Scientist: The target is a bacterial lysozyme: MIKTFLAALSLWNAPAAPCDGDCKVTPAGIALIKHFEGYSPYPYRDAAGHWTIGYGHLMQKGGAYDEPLVGEAAQKLLEQDVASHARQADRLVRVPLWPLQFDAVASWTFNLGPGALQNSTMLKRINAGAHAEVPVQMKRWNKAGGRVLPGLVRRREAEAGFYQKARP
The starting design is a 64-residue minibinder: MTNREKLEAMSDAELLEFIARLSDSYPGPAKDRLFDTFLGFILGKLKPSEVIEIALKVIAEEER

Co-folded model of the target and the binder:
């Protein structure tokens, strides 16, 4: 067995404890979000007409991207956006979560926005400690424009799977 | 413990983190295959034993 395998094992951390405040998205959560977000190295207009780049990053007016956004720069921008959404989710969640539970909530919030989280039955169940009910509530949010979208169904199922596999 | 035994002792959460990190350690087709394994595990399409077998096979192929 080889340097890469041994390096991956040596980076293995002991099982995480639940976090309570200042929760952060794990590398697995970043991988999940990265997979489900679209990627463009060049500016494009999203469906609402906003200039967008990278993994769903909304560009500020007057911002310039003269070079393609690739590699480490694209990754860092994604991580900054994820951290911003995670902080908003962390402020709304009032109970301890296992790291993969928080990852699922952060991915959901990244896609749907902190306003959706704030107003959701999902958040009420989380804050009541009713964790077994959370996957079902996540999966209800699979529509755009009144239509169920297969891509959103797949994303919600993956997020729900994260939440379920995090539980002891 | 053998490396296989270490993987087999992992919880689902631990194995998920391991596969995500392992996928990041490789470029190209190996990365893609390991990420598909990660998604298959999340979605309940792969059992832990199947995830471990795929990971070990990819490692052996790429590290030789």
């Amino acid at each position: 067995m080889i340097k890469t395998f041994l390096a991956a094992l040596s980076l293995w951390n002991a099982p995480a404890a639940p976090c309570d405040g200042d929760c952060k998205v794990t590398p697995a959560g970043i991988a999940l979000i990265k997979h489900f977000e679209g990627y463009s190295p060049y500016p494009y207009r999203d469906a609402a007409g906003h200039w967008t780049i990278g993994y769903g990053h909304l560009m500020q007016k007057g911002g310039a991207y003269d070079e393609p956004l690739v590699g480490e720069a694209a990754q860092k921008l994604l991580e900054q956006d994820v951290a911003s959404h995670a902080r908003q989710a962390d402020r709304l969640v009032r109970v301890p979560l296992w790291p993969l539970q928080f990852d699922a909530v952060a991915s959901w919030t990244f896609n749907l926005g902190p306003g959706a989280l704030q107003n959701s039955t999902m958040l009420k169940r989380i804050n009541a400690g009713a964790h077994a009910e959370v996957p079902v509530q996540m999966k209800r949010w699979n529509k755009a424009g009144g239509r169920v979208l297969p891509g959103l169904v797949r994303r919600r199922e993956a997020e729900a799977g994260f939440y379920q596999k995090a539980r002891p | 413990m053998t490396n296989r035994e270490k993987l087999e002792a992992m919880s689902d959460a631990e194995l998920l983190e391991f596969i995500a990190r392992l996928s990041d350690s490789y470029p190209g087709p190996a990365k893609d295959r390991l990420f598909d394994t990660f998604l298959g595990f999340i979605l309940g399409k792969l059992k832990p034993s199947e995830v471990i077998e795929i990971a070990l096979k990819v490692i052996a192929e790429e590290e030789r």
How does it sit?

Colleague: Its helices 2 and 3 lie against the target's helices around A28 to H35 and E157 to K165, with a salt bridge from binder D12 to target K165. Helices 1, 2 and 4 flank the target's greasy N-terminal helix. The structures and binding changes here are all computed, not measured.

Scientist: Would E17->V/I42->V likely compromise the binder's hold?

Colleague: Unlikely; the predicted hold tightens, and this candidate becomes the incumbent. In helix 2, E17 only skims a mostly nonpolar surface, whereas valine settles against target A28, plausibly a better match. In helix 3, V42 keeps isoleucine's contacts with target A158, G161 and F162. Binder F41 also gains a backbone hydrogen bond to target K165. Neither mutation can take sole credit.

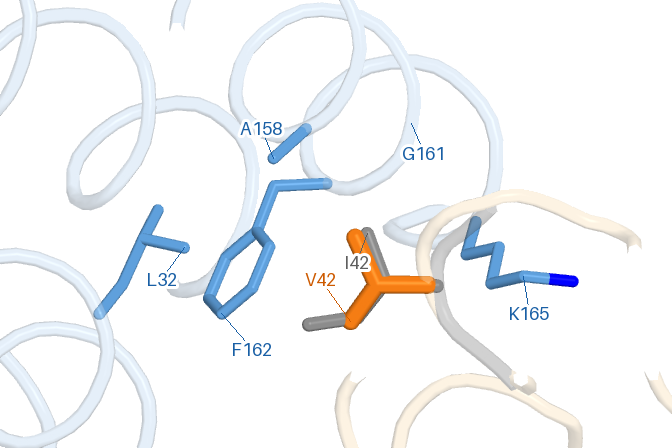
I42->V near target A158, G161 and F162, with the old side chain gray, the new one orange and target residues blue. In every panel, a dashed line is a polar contact in that particular model; the text follows the consensus of the predictions, so the two can differ.

Scientist: How does F41->L/L43->V, in helix 3, change affinity?

Colleague: The prediction lowers it. Leucine hardly reaches target K165, losing F41's packing and backbone hydrogen bond, while valine gives up L43's contact with target E157. Both replacements seem too short.

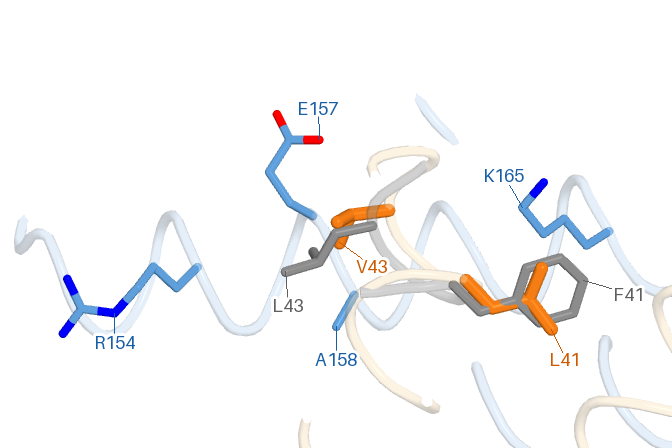
F41->L/L43->V with target R154, E157, A158 and K165.

Scientist: Is complex formation favored or disfavored by R21->Y/F41->T?

Colleague: Disfavored, as modelled. Tyrosine in helix 2 trades target L11 for A8 and W12, but threonine only grazes target K165, and the D12 salt bridge disappears. Shrinking F41 may again be costly, though it is not the only change.

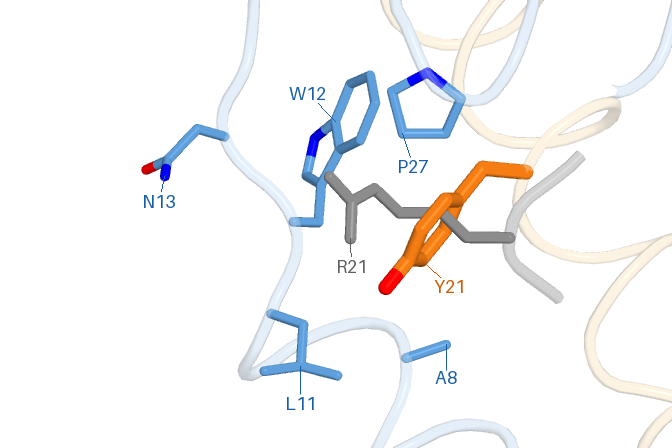
R21->Y with target A8, L11, W12 and P27.

Scientist: Would F38->H bind better or worse than the incumbent?

Colleague: Worse, by prediction. This helix 3 position meets target F162 with either ring. Since the contact survives, I infer that the more polar histidine suits this hydrophobic spot less well.

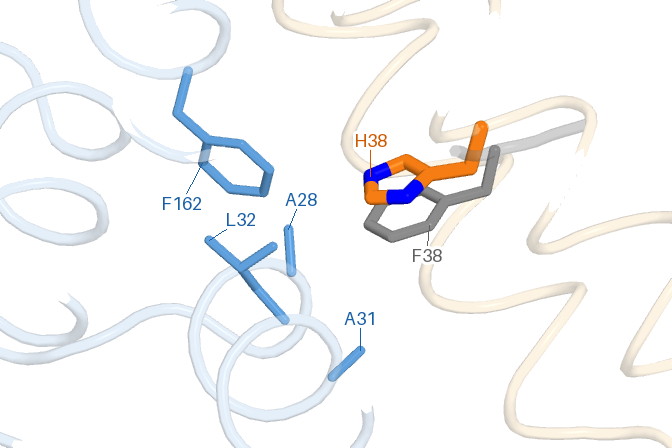
F38->H with target A28, A31, L32 and F162.

Scientist: Is L22->M/L43->H likely to loosen the hold?

Colleague: Yes, it is expected to. L22 in helix 2 brushes target F5 and A8, while methionine finds no lasting partner. Histidine still meets target E157, as L43 does. These small contact changes leave the cause unclear.

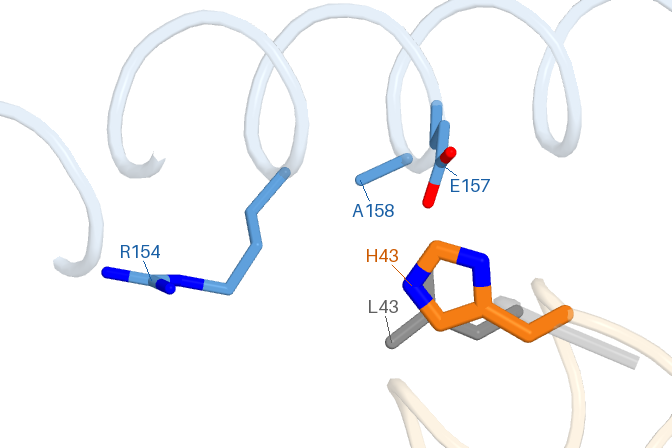
L43->H with target R154, E157 and A158.

Scientist: What does M10->F/E63->V do to affinity?

Colleague: It lowers the computed affinity. In the loop before helix 2, phenylalanine keeps methionine's contact with target W12 and adds L9. In helix 4, valine touches target I2, as glutamate does. The contacts don't explain the loss.

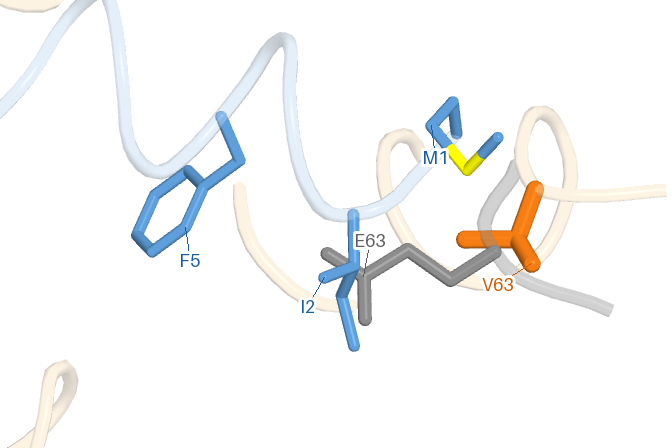
E63->V with target M1, I2 and F5.

Scientist: Does S25->E/E63->D favor the complex?

Colleague: It is predicted to disfavor it. Position 25, in helix 2, switches from target T4 to F5, bringing a charge beside a hydrophobic ring. The shorter aspartate at 63 scarcely reaches target I2. Either could hurt.

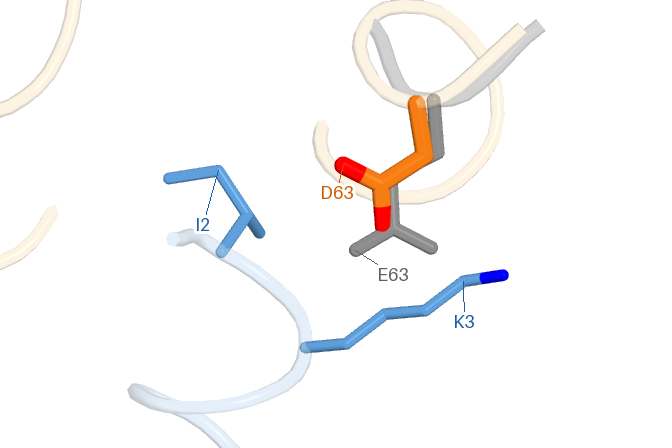
E63->D with target I2 and K3, the old binder laid onto the new pose.

Scientist: Would M10->Y/L39->G bind better or worse?

Colleague: Worse than the incumbent, as computed. Tyrosine keeps target W12 and adds L9, but glycine nearly loses L39's contact with target H35, and binder F41's hydrogen bond goes too. Glycine's flexibility may also unsettle helix 3.

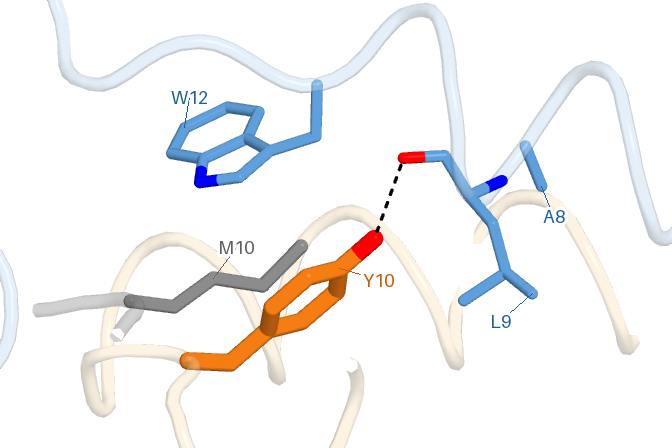
M10->Y with target A8, L9 and W12.

Scientist: Would E14->A/L16->K, in helix 2, compromise the hold?

Colleague: Yes, in the prediction. E14 rests against target W12 and P15, and L16 against target L100 and F162; neither replacement keeps a stable contact. The pose shifts and the D12 salt bridge breaks. A charged lysine probably fits poorly on leucine's hydrophobic patch.

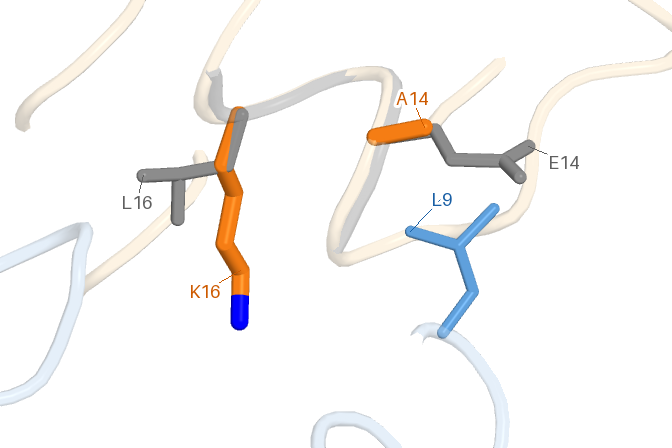
E14->A/L16->K with target L9, the old binder laid onto the new pose.

Scientist: How does affinity respond to D12->N/I59->T?

Colleague: The modelled affinity hardly moves, so the incumbent stays. Neutral asparagine in helix 2 loses the salt bridge to target K165, while threonine in helix 4 keeps isoleucine's contact with target F5. Either the bridge matters little, or new contacts elsewhere, such as binder L22 against target F5, compensate.

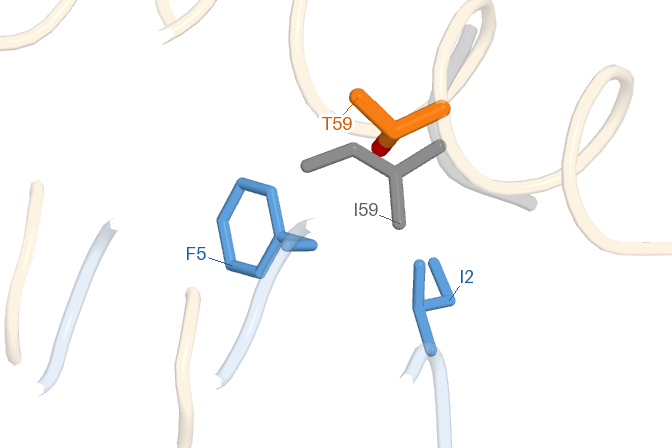
I59->T with target I2 and F5.

Scientist: Is the complex favored or disfavored by E14->A alone?

Colleague: Neither; predicted formation is about the same, and the incumbent stays. Alanine loses target P15 but still touches W12. The glutamate seems dispensable, which points to L16->K as the main problem in the earlier pair.

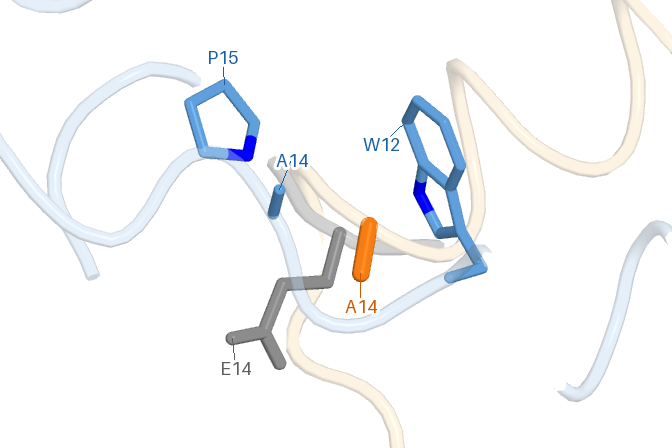
E14->A with target W12, A14 and P15.

Scientist: Would N3->W/L39->A bind better or worse than the incumbent?

Colleague: Predicted binding is worse. Tryptophan in helix 1 extends asparagine's contact with target F5 to L6 and L9. But alanine barely reaches target H35, and binder F18 loses target A8. Both candidates that shorten L39 fall behind, suggesting its reach matters, though each carries another mutation.

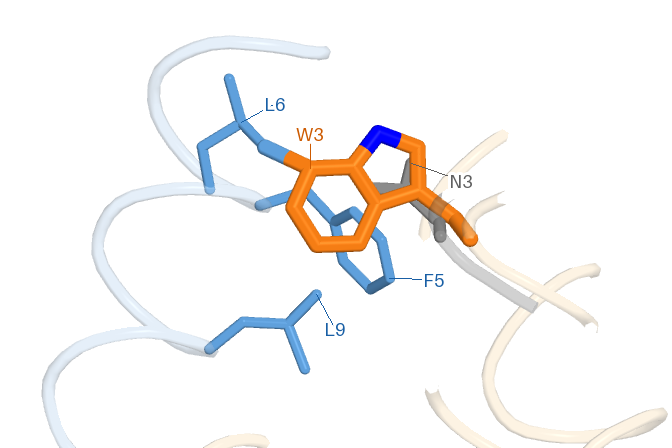
N3->W with target F5, L6 and L9.

Scientist: Would F35->Y/V42->H, in helix 3, weaken the hold?

Colleague: Yes, the predicted hold is far weaker. F35 normally lies against target A31 and H35, and V42 against target A158, G161 and F162. This candidate has no reliable placement, so its contacts can't be read. The added hydroxyl or the bulky, polar histidine may not fit such close quarters.

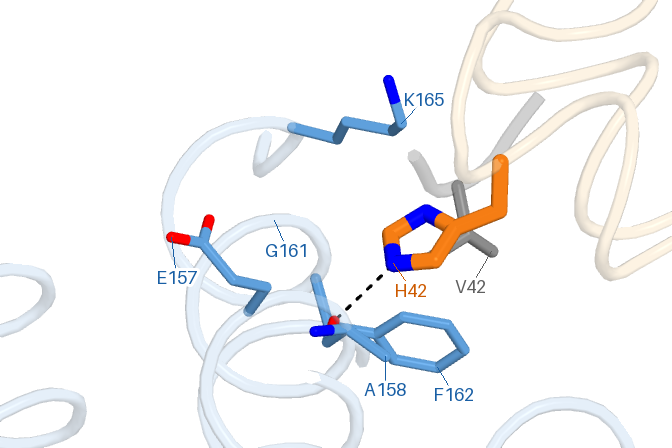
V42->H with target A158, G161 and F162.

Scientist: How does E14->Q/I59->Y change affinity?

Colleague: It raises the predicted affinity, making this the incumbent. Glutamine replaces glutamate's packing with hydrogen bonding to the backbone of target L11 and A14; its amide can donate hydrogen bonds, which a carboxylate cannot. The larger tyrosine keeps target F5 and adds I2. Binder M1 and K6 also reach target W12. Both mutations may contribute.

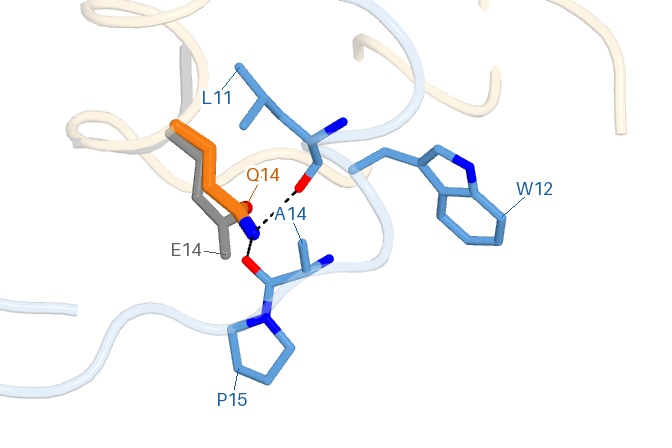
E14->Q with target L11, W12, A14 and P15.

Scientist: Does F18->I/R21->L, in helix 2, favor complex formation?

Colleague: The prediction disfavors it. F18 spans target F5, A8 and L9, while isoleucine keeps only A8. Position 21 moves from target A8 to P27. Losing the broad ring against the N-terminal helix is a plausible cause, though not an isolated one.

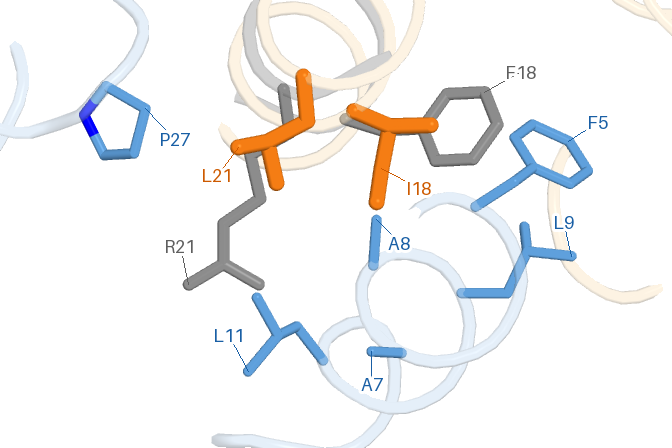
F18->I/R21->L with target F5, A8, L9 and P27.

Scientist: Would L16->I bind better or worse than the incumbent?

Colleague: Better, as modelled, so it is carried forward. Isoleucine meets target L100, F162 and K165 just as leucine does, and binder F41's backbone hydrogen bond is actually lost. The contacts don't explain the gain; perhaps the different branching fits more snugly.

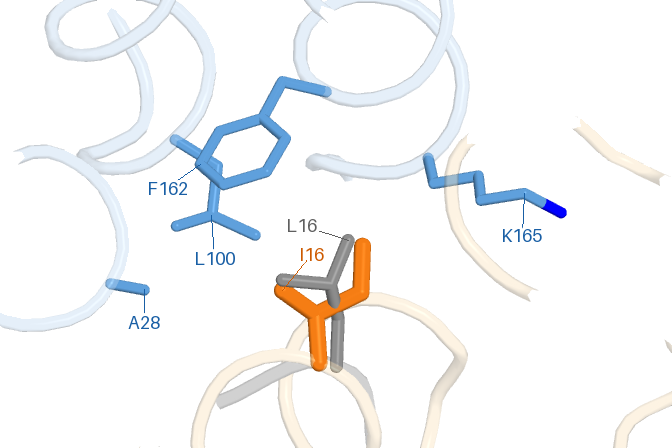
L16->I with target A28, L100, F162 and K165.

Scientist: Which design is best overall?

Colleague: The one carrying E14->Q/L16->I/E17->V/I42->V/I59->Y. It is predicted to bind far better than the start, with a confidently modelled interface.
Its sequence is: MTNREKLEAMSDAQLIVFIARLSDSYPGPAKDRLFDTFLGFVLGKLKPSEVIEIALKVYAEEER

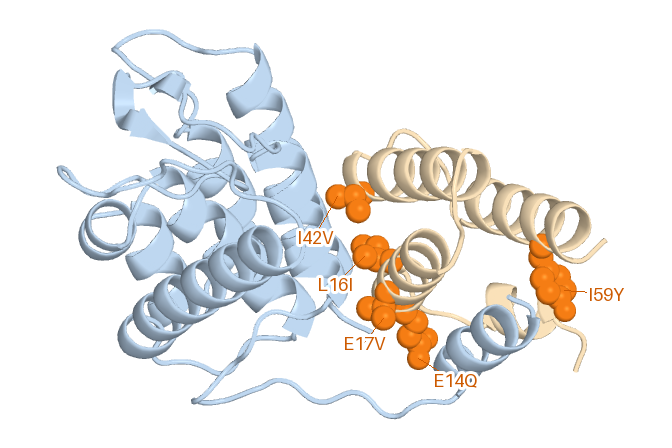
The whole final complex, with the target pale blue, the binder pale orange and side chains that differ from the start as orange spheres.

Scientist: What does this target want from a binder?

Colleague: The predictions favor hydrophobic coverage of two regions. Around target L100, F162 and K165, they favor isoleucine at binder position 16, phenylalanine at 38 and 41, and a compact valine at 42. Nearby, they favor keeping F35 and L39 against target H35, and L43 against target E157.

Along the target's N-terminal helix, they favor aromatic rings at binder 18 and 59, with valine at 17 and glutamine at 14 to hydrogen-bond to the target's backbone. Only the preferences at 16 and 38 are supported by single mutations; the rest are inferred from pairs.

They argue against charge at binder 16, histidine at 38 or 42, and shortening 18, 39, 41 or 43. Extra contact alone is not enough, since candidates with added rings at 3, 10 or 21 are all predicted to bind worse.